Designing a minibinder against a Treponema tetratricopeptide repeat protein

A tyrosine flanked by two lysines sits at one edge of a largely hydrophobic site on this target, a tetratricopeptide repeat-containing protein from Treponema. A 63-residue minibinder was modelled against that site and changed by one or two swaps at a time. All structures and effects came from computation, and none from experiment.

Target sequence: MDDNLKKRIEQKQGSAGFIKTTDFQTVPLSDQQKVALNRRANALFNEGKFDMAERIYVTTGYSDGLSRTGDRYLEKKDYLNAIRMYTLAHNQRKSAPIIEKIASVVSVMLKDE

Starting binder: MKREERIKEAIRAAIRLFDKIKERAEEQARSNEDEEARNLAKAIIWLAEMAVEELEEELRRRQ

Co-folded model of the target and the binder:
């Protein structure tokens, strides 16, 4: 189940939006490769190159980088991309306020029965 | 009704519920005057789609 969820999140974050699938069942990265990539992504993030940083964080699964990226989406009230980032990060503490908002709205939607 | 058929019926009922939630959220994403509400509705659509896909997979495994 977690692998299927991750695959769907990665598919919806394809760079062109017209790519049918970005299947990220890729060759596993070594720990050293992840460290080097995450250092590069952190530098890009600090330079304001957020799209480039995000692509790397998604590739490496770096929880802190994904969470920082989610925080930026949340500042813009982009709840969809915020919750995608927090889900990839496995950061339930950050996703919980969004889930609470969703639960409130869904509760109202269902009362129209 | 057999236990297995009751489970499948519960899964189908859950699918219908998520489809209803998705339909209502799609209306909100299109028409709500509040940008924050529209953005939240898009998140709801995404979660409902994923829930339906998982439930449909579970139903297929029980065929």
């Amino acid at each position: 189940m977690d692998d299927n969820l991750k695959k769907r999140i990665e598919q919806k974050q394809g760079s062109a939006g017209f790519i049918k699938t970005t299947d990220f069942q890729t060759v596993p990265l070594s720990d050293q490769q992840k460290v080097a990539l995450n250092r590069r992504a952190n530098a890009l993030f600090n330079e304001g190159k957020f799209d480039m940083a995000e692509r790397i964080y998604v590739t490496t699964g770096y929880s802190d980088g994904l969470s920082r990226t989610g925080d930026r989406y949340l500042e813009k009230k982009d709840y969809l991309n915020a919750i995608r980032m927090y889900t990839l990060a496995h950061n339930q503490r950050k996703s919980a306020p969004i889930i609470e908002k969703i639960a409130s709205v869904v509760s109202v939607m269902l009362k129209d029965e | 009704m057999k236990r297995e058929e009751r489970i499948k019926e519960a899964i189908r009922a859950a699918i219908r519920l998520f489809d209803k939630i998705k339909e209502r959220a799609e209306e909100q994403a299109r028409s709500n005057e509040d940008e924050e509400a529209r953005n939240l509705a898009k998140a709801i659509i995404w979660l409902a789609e994923m829930a339906v896909e998982e439930l449909e997979e579970e139903l297929r495994r029980r065929q």

The tyrosine, Y79, met the binder's second helix. Binder E36 hydrogen-bonded to it and formed salt bridges with target K77 and K101, while binder L40 and A43 lay against it. Further along, binder I44 covered target I102, V105 and V106, and binder W46 reached target I9, K12, L80, I83 and R84. The binder's first helix set L17, K20, I21 and R24 along the target from V106 to E113. This design served as the first lead.

The first candidate, I21V/A25D, was compared with the current lead, and the predicted advantage went heavily to the lead. Binder I21 had rested on target V106 and L110, and A25 had grazed target M109. The variant could not be placed reliably. Shortening a hydrophobic contact and putting a carboxylate beside methionine could each have hurt.

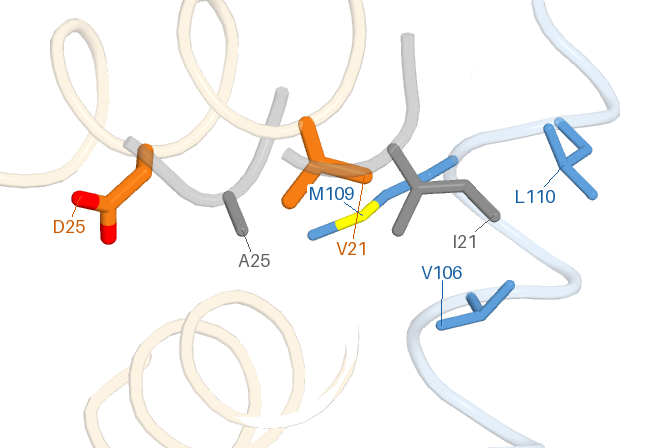
I21V/A25D laid onto the earlier pose near target V106, M109 and L110, with old side chains gray, new ones orange and target residues blue. Only one of the repeated predictions is pictured each time, with dashes for its possible hydrogen bonds; the text counts only contacts that most of the models share.

N39V/I44M was evaluated next, and the computed call was strongly unfavorable. No dependable pose emerged. Valine cannot make the side-chain hydrogen bond that binder N39 gave to the backbone of target K77, and a flexible methionine may have fitted target I102, V105 and V106 less well than the branched I44.

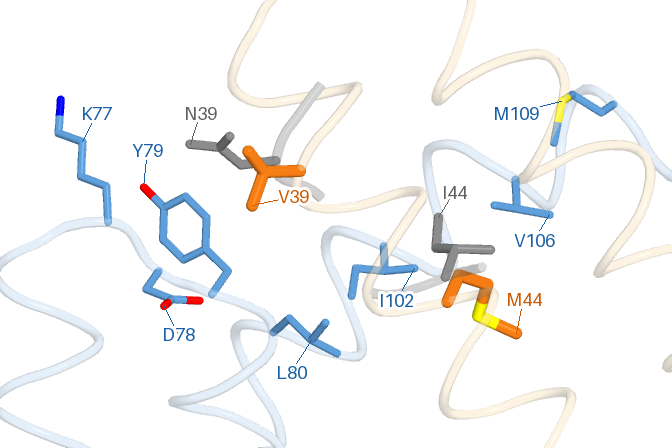
N39V/I44M with target K77, Y79, I102 and V106.

Taken together, R24V/E53D appeared to disfavor binding in the model. Binder V24 still touched target M109 but gave up the arginine's hydrogen bond to its backbone. The shorter acid at binder position 53 left target R8 and paired with K12. Either loss might have outweighed a new contact between binder L47 and target I83.

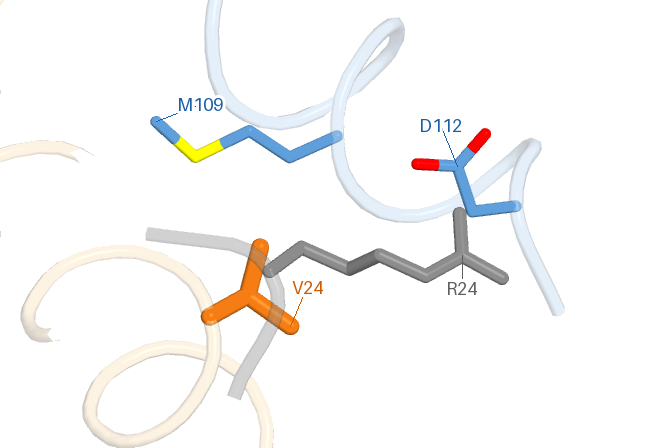
R24V beside target M109 and D112.

Predicted binding after A43F/W46Y was much weaker, with no convincing placement of the binder. Binder A43 had sat against target Y79 and L80, where a phenyl ring probably lacked room. Tyrosine also offers less surface than the tryptophan that had stretched from target I9 to R84.

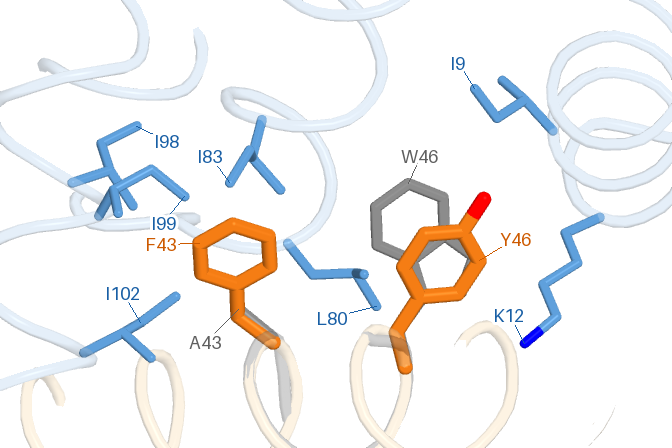
A43F/W46Y laid onto the earlier pose, with target I9, K12, L80, I83 and I102.

Between L17Y/E36W and the current lead, the prediction favored the lead by far. The variant's position was uncertain, but tryptophan could not have kept binder E36's salt bridges to target K77 and K101. Tyrosine also put a larger, more polar group where binder L17 had met target L110.

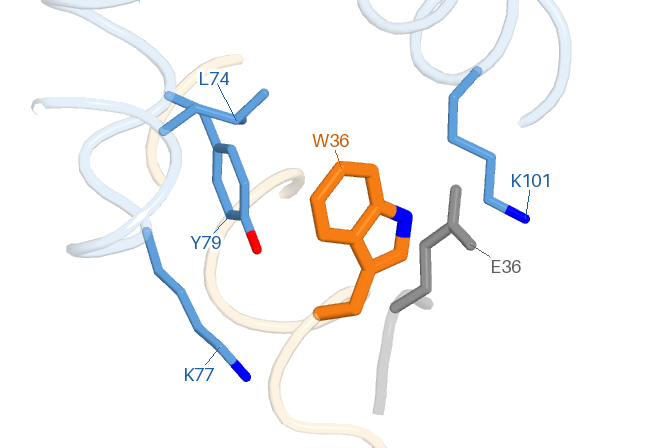
E36W among target L74, K77, Y79 and K101.

For A51M, the computed effect on binding was about neutral. Neither alanine nor methionine at this second-helix position held a lasting contact with the target. Elsewhere, binder K20 lost its pairing with target E113. The swap was not kept.

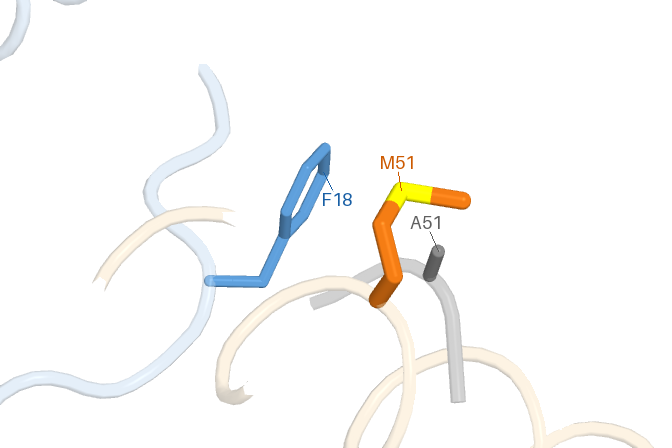
A51M near target F18.

As a pair, E36Y/N39H appeared to disfavor predicted binding severely, leaving no trustworthy complex. An aromatic ring again replaced the binder's acid between target K77 and K101. Histidine can donate a hydrogen bond, but perhaps not with the geometry that had let binder N39 reach the K77 backbone.

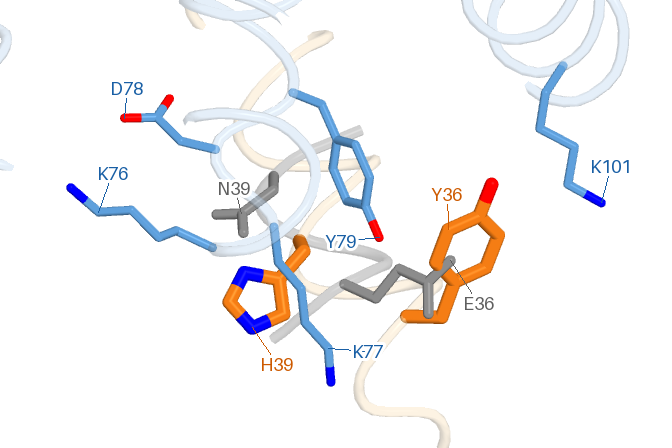
E36Y/N39H with target K77, D78, Y79 and K101.

After R24L/E54S, binding was predicted to be stronger, and this candidate became the current lead. Binder L24 gave up the backbone hydrogen bond but lay against both target M109 and E113, whereas valine had reached only M109. Binder E54 had merely brushed target R8, and serine made no regular contact. Binder L40 also picked up target V105. Leucine's reach is a plausible explanation, although the two swaps were never separated.

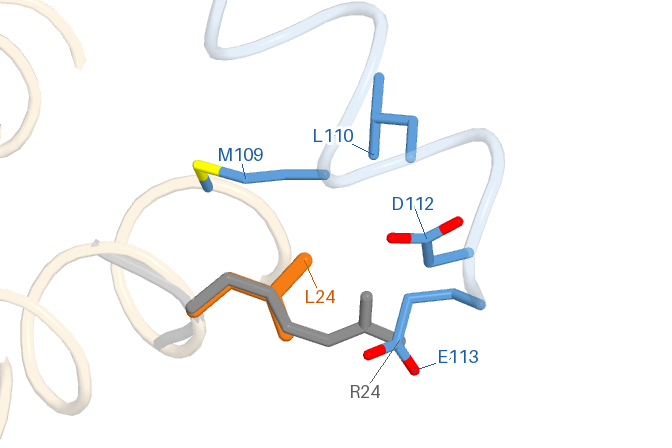
R24L beside target M109, L110, D112 and E113.

When L17I/E36Q was set against the new lead, the modelled advantage stayed with the lead. Binder I17 no longer held target L110. Binder Q36 still touched target K77 but lost both salt bridges and the hydrogen bond to Y79, while binder N39 moved its hydrogen bond from the K77 backbone to that of Y79. Glutamine is nearly glutamate's shape, which suggests that those contacts depended on charge.

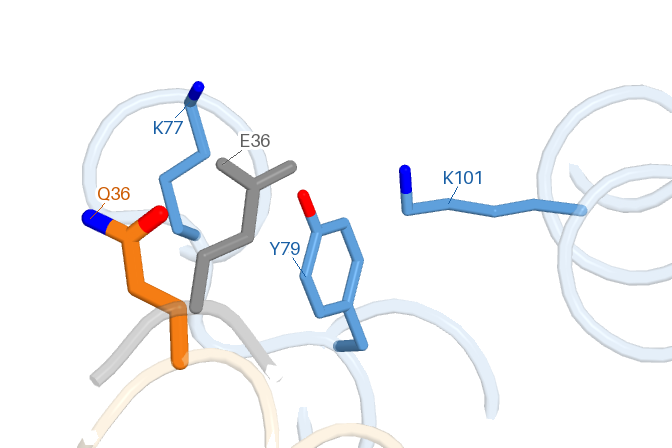
E36Q with target K77, Y79 and K101.

A14E/M50Q received a favorable prediction, and both swaps were carried forward. Neither binder position had a persistent target contact just before or after the change, M50 having already lost its starting contacts with target L5 and R8. The pose shifted, bringing binder W46 onto target F18 and breaking the salt bridge from binder E53 to target R8. These contacts do not readily explain the gain.

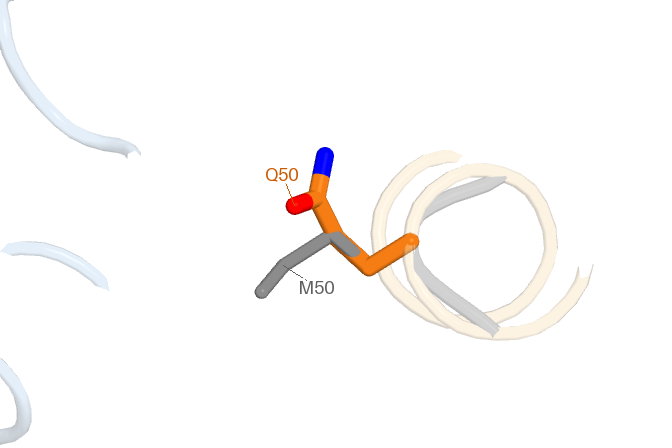
M50Q with the old binder laid onto the new pose and no target residue close enough to draw.

On its own, I21F appeared to weaken computed binding. The binder's new ring kept target V106 and L110 and added L5 and I9, and other contacts formed with target K12 and L80. However, binder I44 lost target V105, and binder L47 lost target I102. The larger side chain may have gained its contacts by disturbing the second helix's central packing.

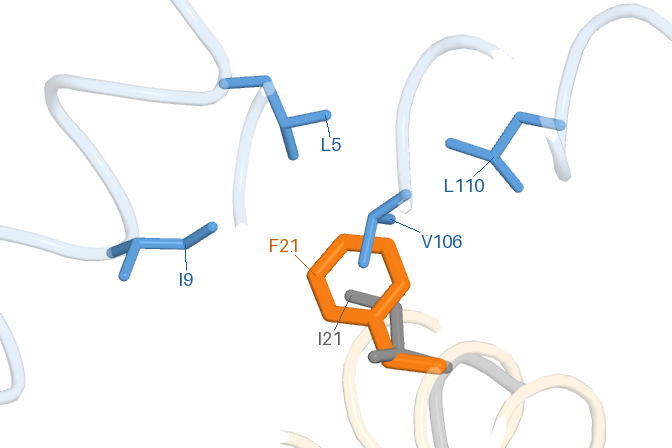
I21F with target L5, I9, V106 and L110, the old binder laid onto the new pose.

Binding after N39D/W46E was expected to be far weaker. Binder D39 lost the hydrogen bond to the target K77 backbone, as one would expect of a side chain with no donor. Binder E46 only skimmed target L80, where tryptophan had covered F18, L80, I83 and R84. The pose moved, and binder E36 came away from target Y79.

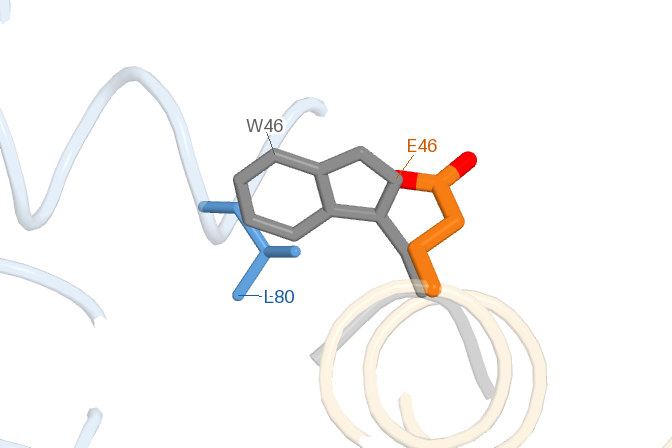
W46E near target L80, the old binder laid onto the new pose.

L40F/W46F against the current lead gave a large predicted advantage to the lead, and the variant found no well-defined pose. Binder L40 had fitted among target Y79, K101, I102 and V105, possibly too snugly for a ring, while phenylalanine at binder position 46 offered less surface than tryptophan. Keeping both positions hydrophobic was not enough.

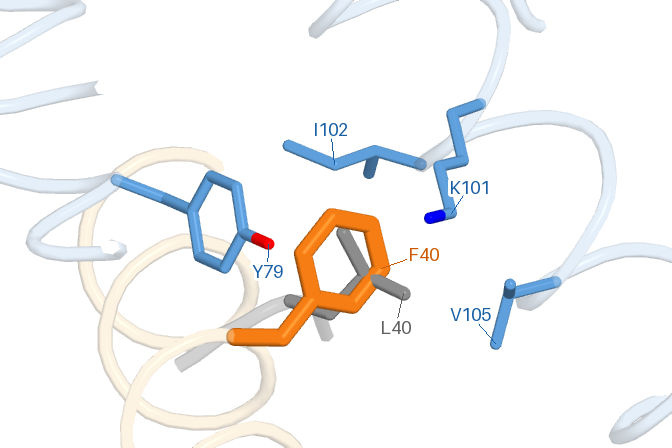
L40F among target Y79, K101, I102 and V105.

The computed verdict on E36R/K42L was sharply unfavorable, and the complex could not be modelled with confidence. Binder K42 had made only glancing contact with target L80. The likelier cause was therefore the charge reversal at binder position 36, which would face target K77 and K101 with another positive group.

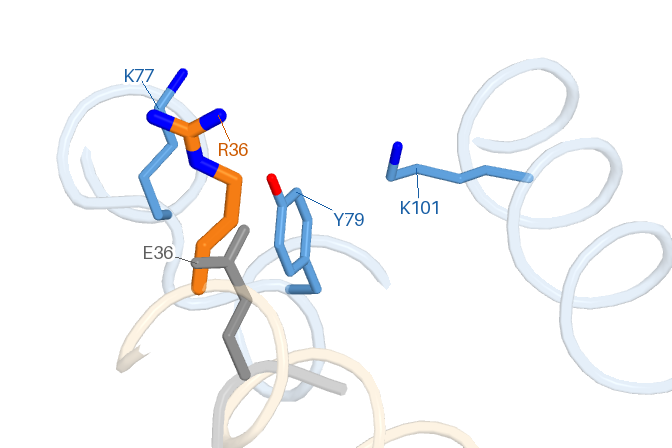
E36R with target K77, Y79 and K101.

A51M, tried alone again on the current lead, appeared to favor predicted binding greatly and was kept. Where alanine had made no stable contact, binder M51 now lay against target R8, I9, K12 and F18. Binder F18 gained target I9, binder L47 gained target F18, and binder W46 moved from target F18 to I19. Flexible methionine suits a surface built from hydrophobic residues and the aliphatic stems of basic ones. The same swap had been neutral earlier, so the intervening swaps and shift in pose probably brought this patch within reach.

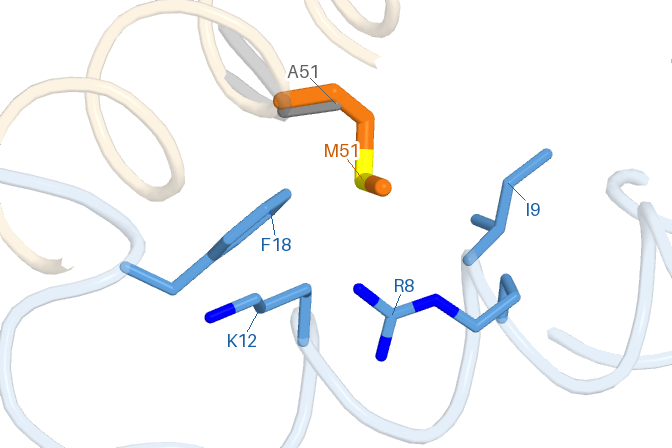
A51M with target R8, I9, K12 and F18, the old binder laid onto the new pose.

Modelled binding after I44F was much weaker. Binder F44 kept target I102 and V106 but lost V105, and binder K20 and L24 both let go of target E113. A regained salt bridge from binder E36 to target K101 did not compensate. The ring may have been bulky enough to lever the first helix away.

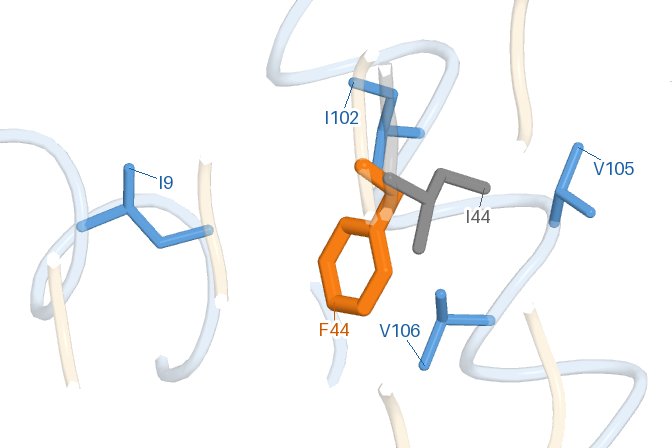
I44F with target I9, I102, V105 and V106.

K20T/M51I was weighed against the current lead, and the lead held a wide predicted advantage. Binder T20 had neither the length nor the charge to pair with target E113. Binder I51 kept only target I9, losing R8, K12 and F18, which suggests that the patch needed methionine's reach. Both swaps removed contacts, so the cost cannot be assigned to either alone.

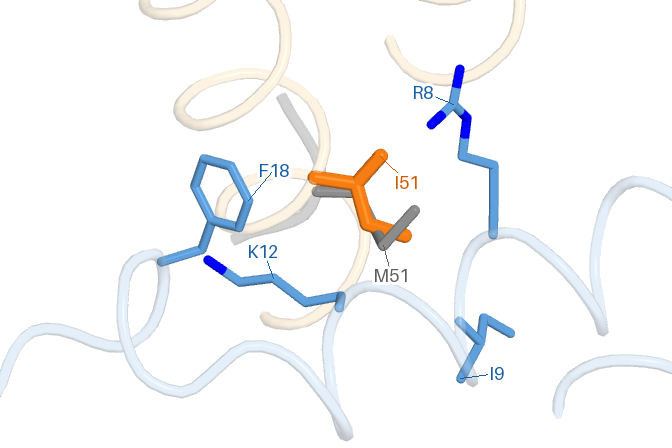
M51I with target R8, I9, K12 and F18.

The best design overall carried A14E/R24L/M50Q/A51M/E54S and was predicted to bind far better than the start, with a confidently modelled interface. In that model, binder E14 paired with target R8, binder E58 paired with target K12, and binder Q50 and S54 both rested on target F18.

Final binder: MKREERIKEAIRAEIRLFDKIKELAEEQARSNEDEEARNLAKAIIWLAEQMVESLEEELRRRQ

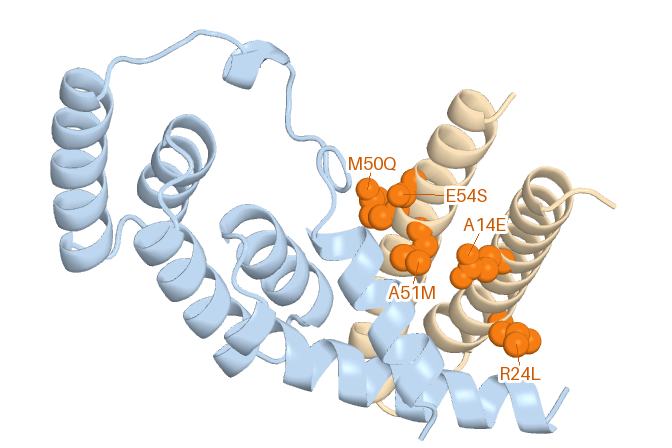
The whole final complex, with the target pale blue, the binder pale orange and side chains that differ from the start as orange spheres.

For this target, the predictions favor a closely fitted hydrophobic core on the binder: aliphatic I21, L40 and I44 against the target helix running from K101 to L110, a small A43 beside target Y79, and a broad W46 over target L80, I83 and R84. They also favor a long, flexible M51 against target R8, I9, K12 and F18, provided the pose lets it reach. Around the rim, they favor an acid at binder position 36 beside target K77 and Y79, an asparagine donor at 39, a lysine at 20 for target E113, and leucines at 17 and 24, although these preferences, like those at 40, 43 and 46, rest on paired swaps. They disfavor removing the charge at binder position 36, shrinking W46, and putting phenylalanine at 21 or 44, even where the extra bulk adds contacts.